# A nanobody against a Zooshikella DUF413 protein

The binder covers a largely helical surface of a DUF413 domain-containing protein from Zooshikella, where small and aliphatic side chains lie among asparagines and charged residues. All structures and outcomes described here come from a structural model and, though plausible, are untested by experiment.

Target sequence: MSTATLSQSFNTVKRFFDDVHFPYGFQRSGFFSIRESNTLTSIGDALKALSEGSREPQSDEETNFVRVVRGEAAPSTFVEKTWMKYLNKINMEDAYTAVYFDED

Starting nanobody sequence: EVQLVESGGGLVQPGGSLRLSCAASGGTFIAYVMGWFRQAPGKEREFVAAIGWLDGDTAYADSVKGRFTISADNSKNTAYLQMNSLKPEDTAVYYCAKIFLGKKADWGQGTLVTVSS

Computed backbone of the complex, before any changes:
Amino acid sequence: MSTATLSQSFNTVKRFFDDVHFPYGFQRSGFFSIRESNTLTSIGDALKALSEGSREPQSDEETNFVRVVRGEAAPSTFVEKTWMKYLNKINMEDAYTAVYFDED
Amino acid sequence: EVQLVESGGGLVQPGGSLRLSCAASGGTFIAYVMGWFRQAPGKEREFVAAIGWLDGDTAYADSVKGRFTISADNSKNTAYLQMNSLKPEDTAVYYCAKIFLGKKADWGQGTLVTVSS
């Protein structure tokens, strides 16, 4: 049985980066711990897709994550807290430039 | 789908006050930012103030610092902009926006504020 088969939540093959907000990576920003940075890099693409609704939750962990992002539950796991910290940081930084965002 | 409704605009004399409201419905994400923006005739829309829904952190354009205060009432899903010491240059259509994931904004219809003697 492969390691990928044992991983039931937040599976993705694509590493996650945000060069706009963190041009030197998450860890070197000074804002995220090593563990937080690794979490964002390894599963952030899945977290983003779940947050946007383009990926449907497929496990209890993913379902609770979606509830947290929707404000239906408080963040409780490390993954949830890390993602909410990331979102809060980028959304506040981007407020000044929202007038230039694409519509919808 | 998020819907945003601004209210509270009107005509006021210089030095006066107004309180704008932005009621949100249809959206559920708690990590978003609610922002106020304004567009004066013949000018580009510009940032005024923002509040983070999760932590209550605030940001203001330099031109309104000390005069405007943004706040939120999460139980009513509403953001407020208290505008004091108004000046003619504050005359604009004021828009609220819900910002999520850095590049996506949902905009309200706007409310007109006119500051004139």
């Amino acid at each position: 049985m492969s390691t990928a088969t044992l991983s039931q939540s937040f599976n993705t093959v694509k590493r996650f980066f945000d060069d706009v907000h963190f041009p030197y990576g998450f860890q070197r920003s000074g804002f995220f711990s090593i563990r937080e940075s690794n979490t964002l890099t390894s599963i952030g693409d899945a977290l983003k897709a779940l947050s946007e609704g383009s990926r449907e939750p497929q496990s209890d962990e993913e379902t609770n994550f979606v509830r947290v992002v929707r404000g239906e539950a408080a963040p409780s796991t490390f993954v949830e807290k890390t993602w909410m910290k990331y979102l809060n940081k980028i959304n506040m930084e981007d407020a000044y430039t929202a007038v230039y965002f694409d519509e919808d | 789908e998020v819907q945003l409704v601004e209210s509270g605009g009107g005509l006021v004399q210089p030095g006066g006050s107004l309180r704008l409201s932005c009621a949100a419905s249809g959206g559920t994400f708690i990590a978003y930012v609610m922002g106020w923006f304004r567009q004066a005739p013949g000018k580009e829309r510009e940032f005024v103030a923002a509040i983070g829904w999760l932590d209550g952190d605030t940001a203001y354009a330099d031109s309104v610092k000390g005069r405007f205060t943004i706040s939120a009432d999460n139980s009513k899903n509403t953001a407020y902009l208290q505008m004091n010491s108004l000046k003619p240059e504050d005359t604009a259509v004021y828009y609220c926006a819900k910002i999520f994931l850095g590049k996506k904004a949902d905009w309200g219809q706007g409310t007109l504020v006119t500051v004139s003697s």

Numbering is sequential along each chain and follows no antibody scheme. Initially, CDR1 lies by target V69–G71 and M84, CDR2 by M84, N88 and Y96, and CDR3 stretches from target S51 to A98. The framework covers target A95–V99. Each step applies swaps to the reference, the best binder so far.

## CDR1 and the neighbouring loops

The first step is F29S/I30G/A31F. F29 rests on target V69 and R70, I30 contacts V69, G71 and M84, and A31 meets M84, L87 and N91. For binding, the combination is predicted to be detrimental. The model cannot place the variant reliably, so no single swap can be blamed.

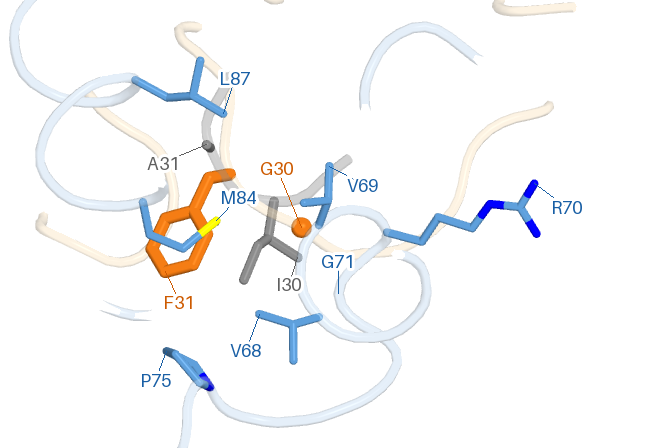
A31F and I30G overlaid on the earlier pose near target V69, M84 and L87, with old side chains gray, new ones orange and target residues blue. In every panel, a dashed line is a polar contact in that particular model; some don't hold up in repeat predictions, and the text doesn't count them.

A31T/I99L alters A31, whose backbone hydrogen-bonds to target N91, and I99, which lies against target A95 and A98. Adding these swaps should weaken binding. The pose shifts, T31 has no consistent partner, and L99 moves to target Y100. Binder D55 gains a salt bridge to target K89, which apparently does not offset the lost CDR1 contacts.

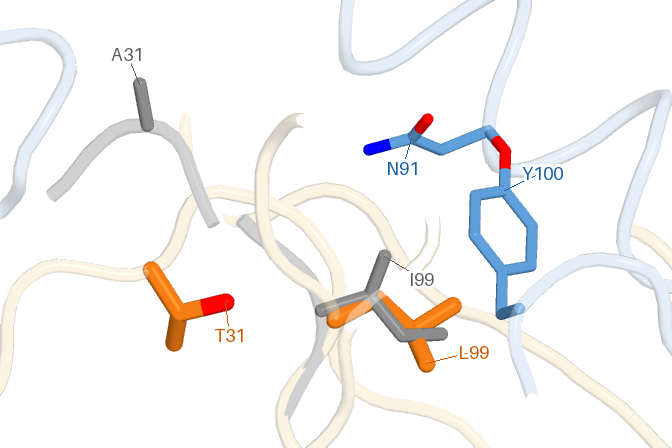
I99L and A31T near target N91 and Y100, with the old binder laid onto the new pose.

F29L/I30L puts leucines where the binder meets target V69–G71 and M84. The variant is predicted to bind better and becomes the reference. L29 makes no lasting contact and L30 only grazes target A73–P75 and M84, while binder A31 gains V69 but loses L87. These exchanges do not clearly explain the gain.

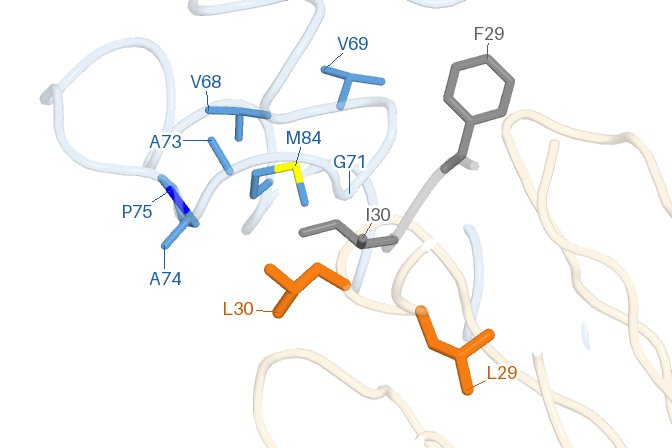
I30L and F29L beside target V69, G71, P75 and M84.

L29S/L30G/L54G trims those two loosely engaged leucines and L54, which leans on target M84 and N88. Its computed effect is to reduce binding greatly, and no credible pose emerges. Removing so much nonpolar surface at once may leave too little to hold this version of the binder.

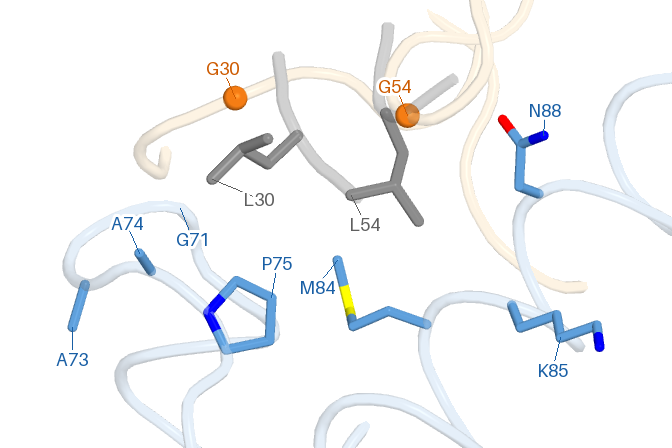
L54G and L30G overlaid on the earlier pose near target G71, M84 and N88.

L30G/I99F changes the lightly touching L30 and I99, now against target N91 and A95. The prediction is an improvement, and both swaps are kept. F99 spreads over target N91, D94, A95 and A98, while G30 skims V69–G71 and binder A31 gains a backbone hydrogen bond to V69. A flat ring probably suits the alanine-rich helix face, and glycine may let CDR1 settle, but their contributions cannot be separated.

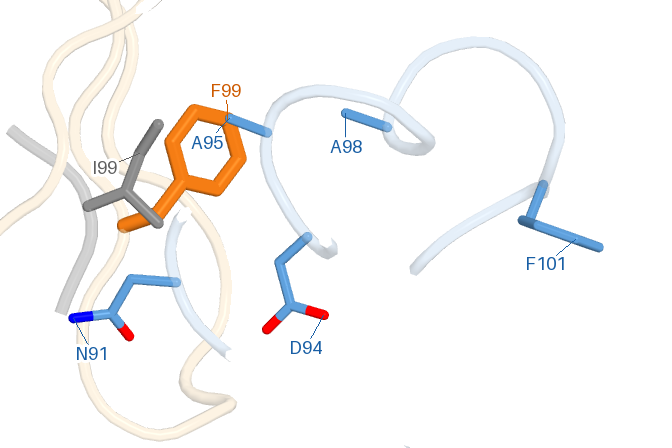
I99F against target N91, D94, A95 and A98.

## CDR3 and its surroundings

In T28S/L101G/K104E, the outgoing T28 brushes target R70, and K104 lies against target D104. L101 contacts target K48, E52, W83 and L87 and hydrogen-bonds through its backbone to N91. Modelled with the target, the variant seems a far weaker binder, with no dependable pose. Losing the well-embedded leucine is a likely cause, though placing glutamate near an aspartate could also contribute.

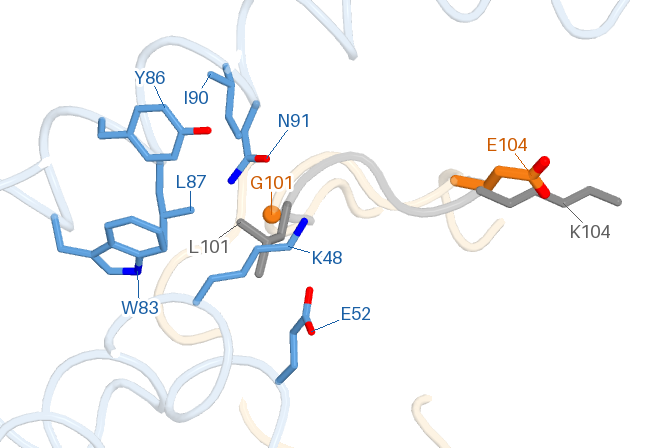
L101G and K104E with target K48, E52, W83 and L87.

L29S/A31F replaces L29, which just reaches target R70, and A31, which sits on target M84 and L87 with backbone bonds to V69 and N91. The pair is predicted to be detrimental to binding. S29 hydrogen-bonds to the R70 backbone. F31 keeps both backbone bonds but trades L87 for P75, and binder F100 loses target V69. The ring may be too bulky here.

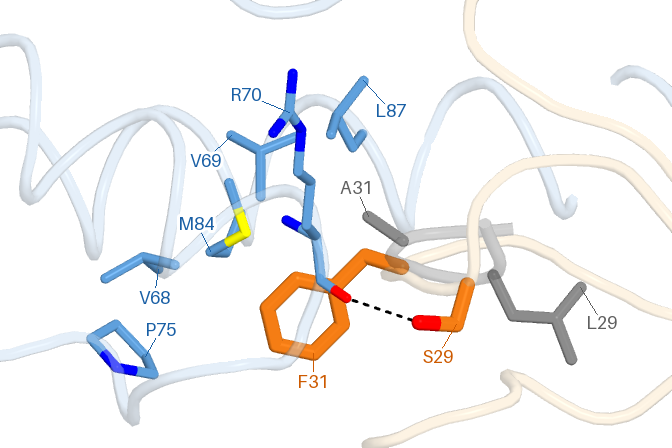
A31F and L29S near target V69, R70, P75 and M84.

A59L/K103Y/A105R changes A59, marginally in contact with target M92, K103, which rests against target E52, and the unengaged A105. These swaps should make binding much weaker. L59 reaches target Y96 and R105 hydrogen-bonds to the backbone of A98, but Y103 finds no stable partner. Losing a positive charge beside E52 may outweigh the added contacts.

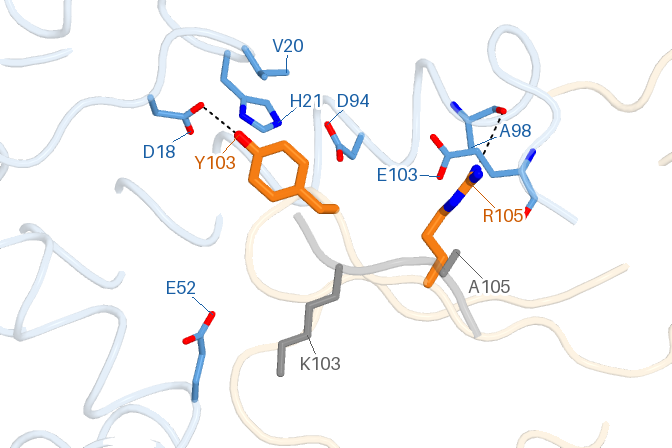
K103Y and A105R with target E52, D94 and A98.

G30I/F99I/F100W involves G30 beside target V69–G71, F99 across target N91–A98, and F100 on target V69. This variant is expected to bind far worse than the reference. I99 covers only N91 and A95, I30 makes glancing contacts, and W100 stays on V69. Binder A31 loses its backbone bond to V69, and binder L101 loses target K48. Undoing the earlier gains at 30 and 99 plausibly accounts for part of the decline.

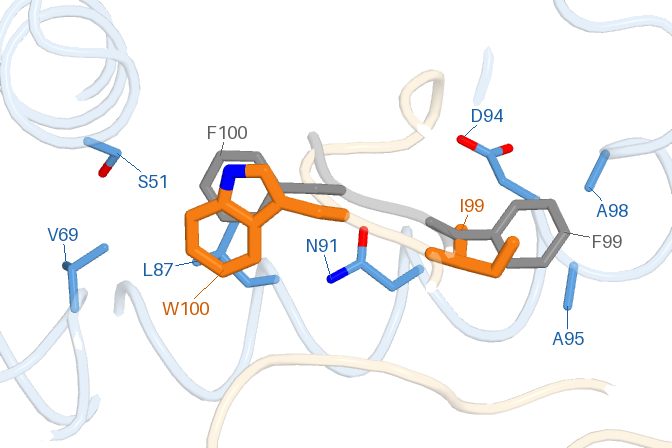
F99I and F100W near target V69, N91, A95 and A98.

## The central helix and its flanks

L29S/G52S/L54G changes L29 at the edge of target R70, G52 near target N88 and M92, and L54, now on target G71. Its predicted effect is to improve binding, and the variant becomes the reference. S52 hydrogen-bonds to N88 and binder D55 closes against the same asparagine, while S29 and G54 touch the target only lightly. Polar pairing with N88 may explain the gain. S29, G30 and G54 fared badly together earlier, so their effect seems to depend on context, now including S52 and F99.

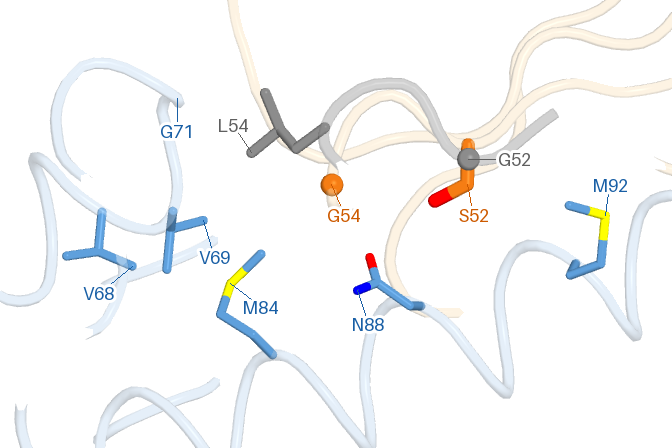
L54G and G52S near target M84, N88 and M92.

Y32L/V33L replaces Y32, which grazes target N91, and V33, seated on target N91 and M92. The model predicts a large regression and gives no trustworthy pose. Leucine may crowd the helix at 33, or the loop may need its tyrosine for support.

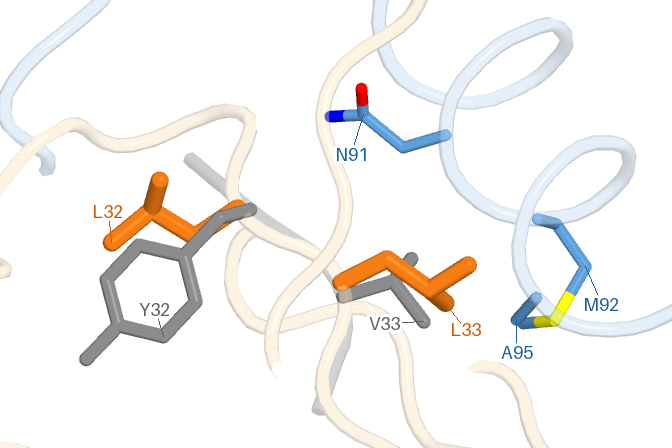
V33L and Y32L overlaid on the earlier pose beside target N91, M92 and A95.

F99W alone enlarges the ring lying on target D94, A95 and A98. In the model this variant appears a much weaker binder and cannot be positioned with confidence. The loss belongs to this one swap, suggesting that the site cannot accommodate an indole.

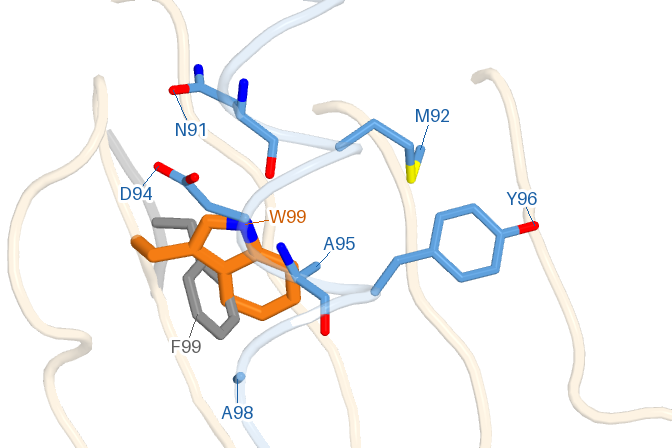
F99W overlaid on the earlier pose at target D94, A95 and A98.

A50L/F99Y changes the same phenylalanine along with A50, which is just within reach of target M92 and A95. The pair is computed to be highly detrimental to binding, again without a reliable pose. Either the larger leucine or the added hydroxyl could disturb the close approach to the helix.

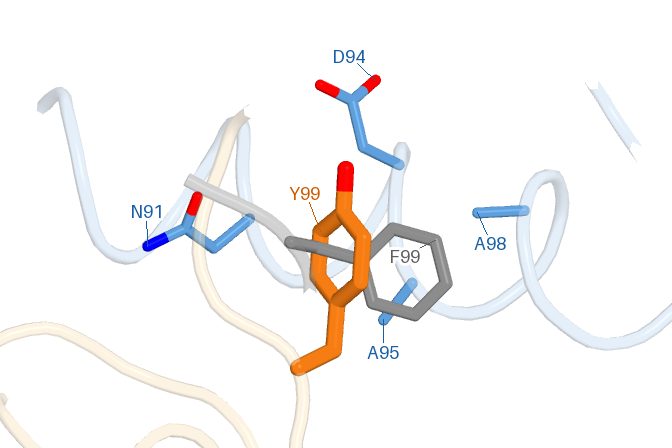
F99Y beside target N91, D94, A95 and A98.

W53F alters a CDR2 residue with no persistent target contact. This swap should tighten binding, and it is carried forward. F53 does not engage the target either, so the contacts offer no explanation; an indirect effect on loop shape is possible.

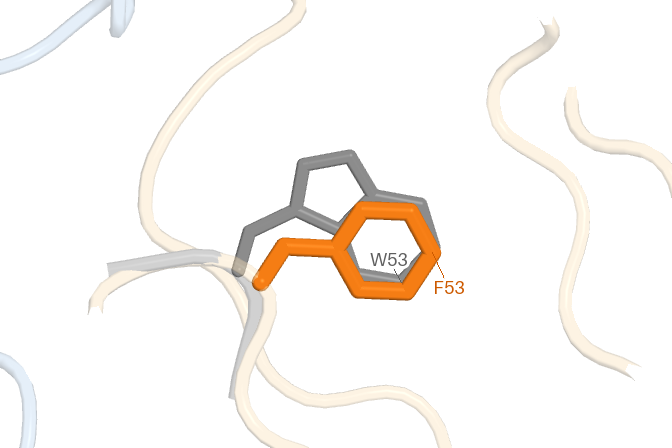
W53F, with no target residue close enough to be drawn.

## The rim and the helix face

S29R lengthens a residue that brushes target V69 and R70. The variant is predicted to bind about as well as the reference, which retains serine. R29 makes the same faint contacts, consistent with an exposed position at the rim.

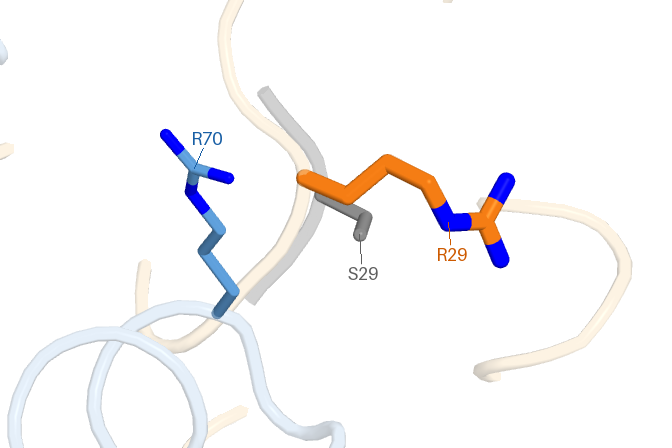
S29R near target R70.

D55E/F99Y changes D55, hydrogen-bonded to target N88, and F99 on target D94, A95 and A98. The computed effect is a sharp reduction in binding. E55 still touches N88 but loses the bond, although binder S52 and D57 form bonds to it. Y99 retains the ring's partners, yet binder F37 loses target A95 and V99, and binder W107 loses A98. The hydroxyl may displace the framework, which would fit both tyrosine variants, but neither isolates it.

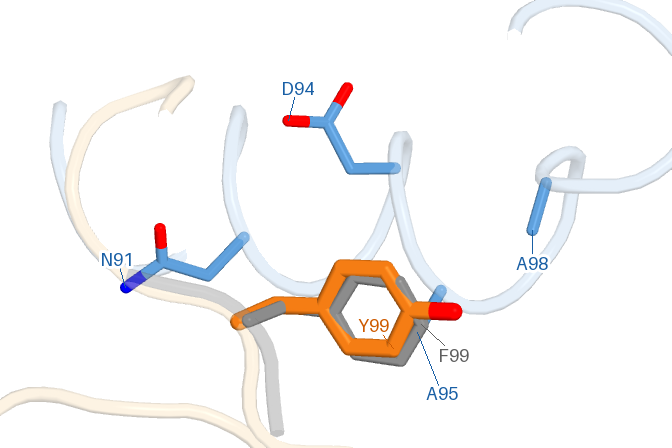
F99Y with target N91, D94, A95 and A98.

G30S/F99V alters G30, alongside target V69–G71, and again the ring on target D94, A95 and A98. The prediction is a regression from the reference. S30 only skims V69 and R70, and V99 contacts target N91, D94 and A95 but not A98. Binder A31 loses target M84 and binder F37 loses A95. Valine is probably too small to span the site, though serine may share responsibility.

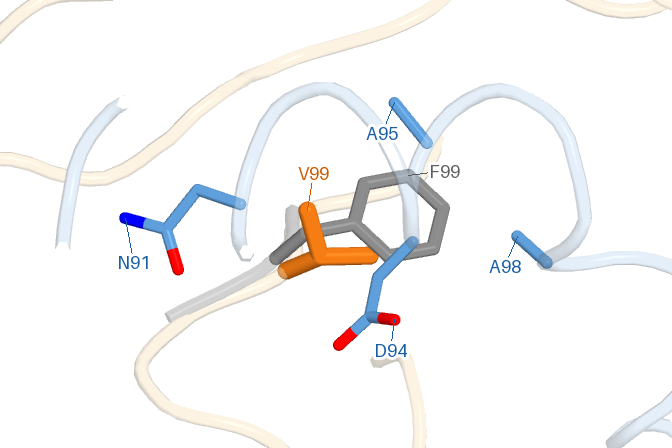
F99V with target N91, D94, A95 and A98.

## What the target wants from a binder

The best design is the reference established by W53F, which carries F29S/I30G/G52S/W53F/L54G/I99F relative to the start. It is predicted to bind far better than the starting nanobody, with a confidently modelled interface.

Final sequence: EVQLVESGGGLVQPGGSLRLSCAASGGTSGAYVMGWFRQAPGKEREFVAAISFGDGDTAYADSVKGRFTISADNSKNTAYLQMNSLKPEDTAVYYCAKFFLGKKADWGQGTLVTVSS

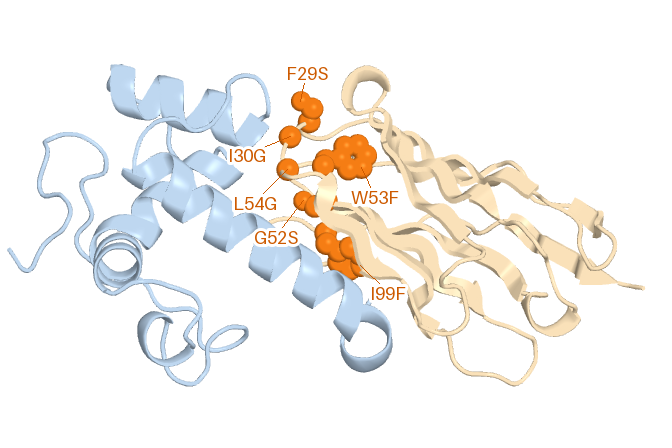
The final complex, with the target pale blue, the binder pale orange and side chains that differ from the start as orange spheres.

The predictions favor nonpolar coverage of target A95–A98, with phenylalanine at binder position 99 flanked by framework F37, F47 and W107. They also favor keeping binder F100 on target S51, V69 and L87, and binder L101 against target K48, E52, W83 and L87. Compact binder residues suit the centre: A31, whose backbone bonds to target V69 and N91, and V33 on N91 and M92. Target N88 appears to want short polar partners such as binder D55 and S52. The preferred binder has glycines at 30 and 54 and phenylalanine at 53, while position 29 accepts serine or arginine.

The clearest swap to avoid is tryptophan at 99. With less certainty, since they were tried only in combination, the predictions also disfavor tyrosine or aliphatic residues there, larger side chains at 31, 33, 50 or 55, and the loss of binder L101 or K103.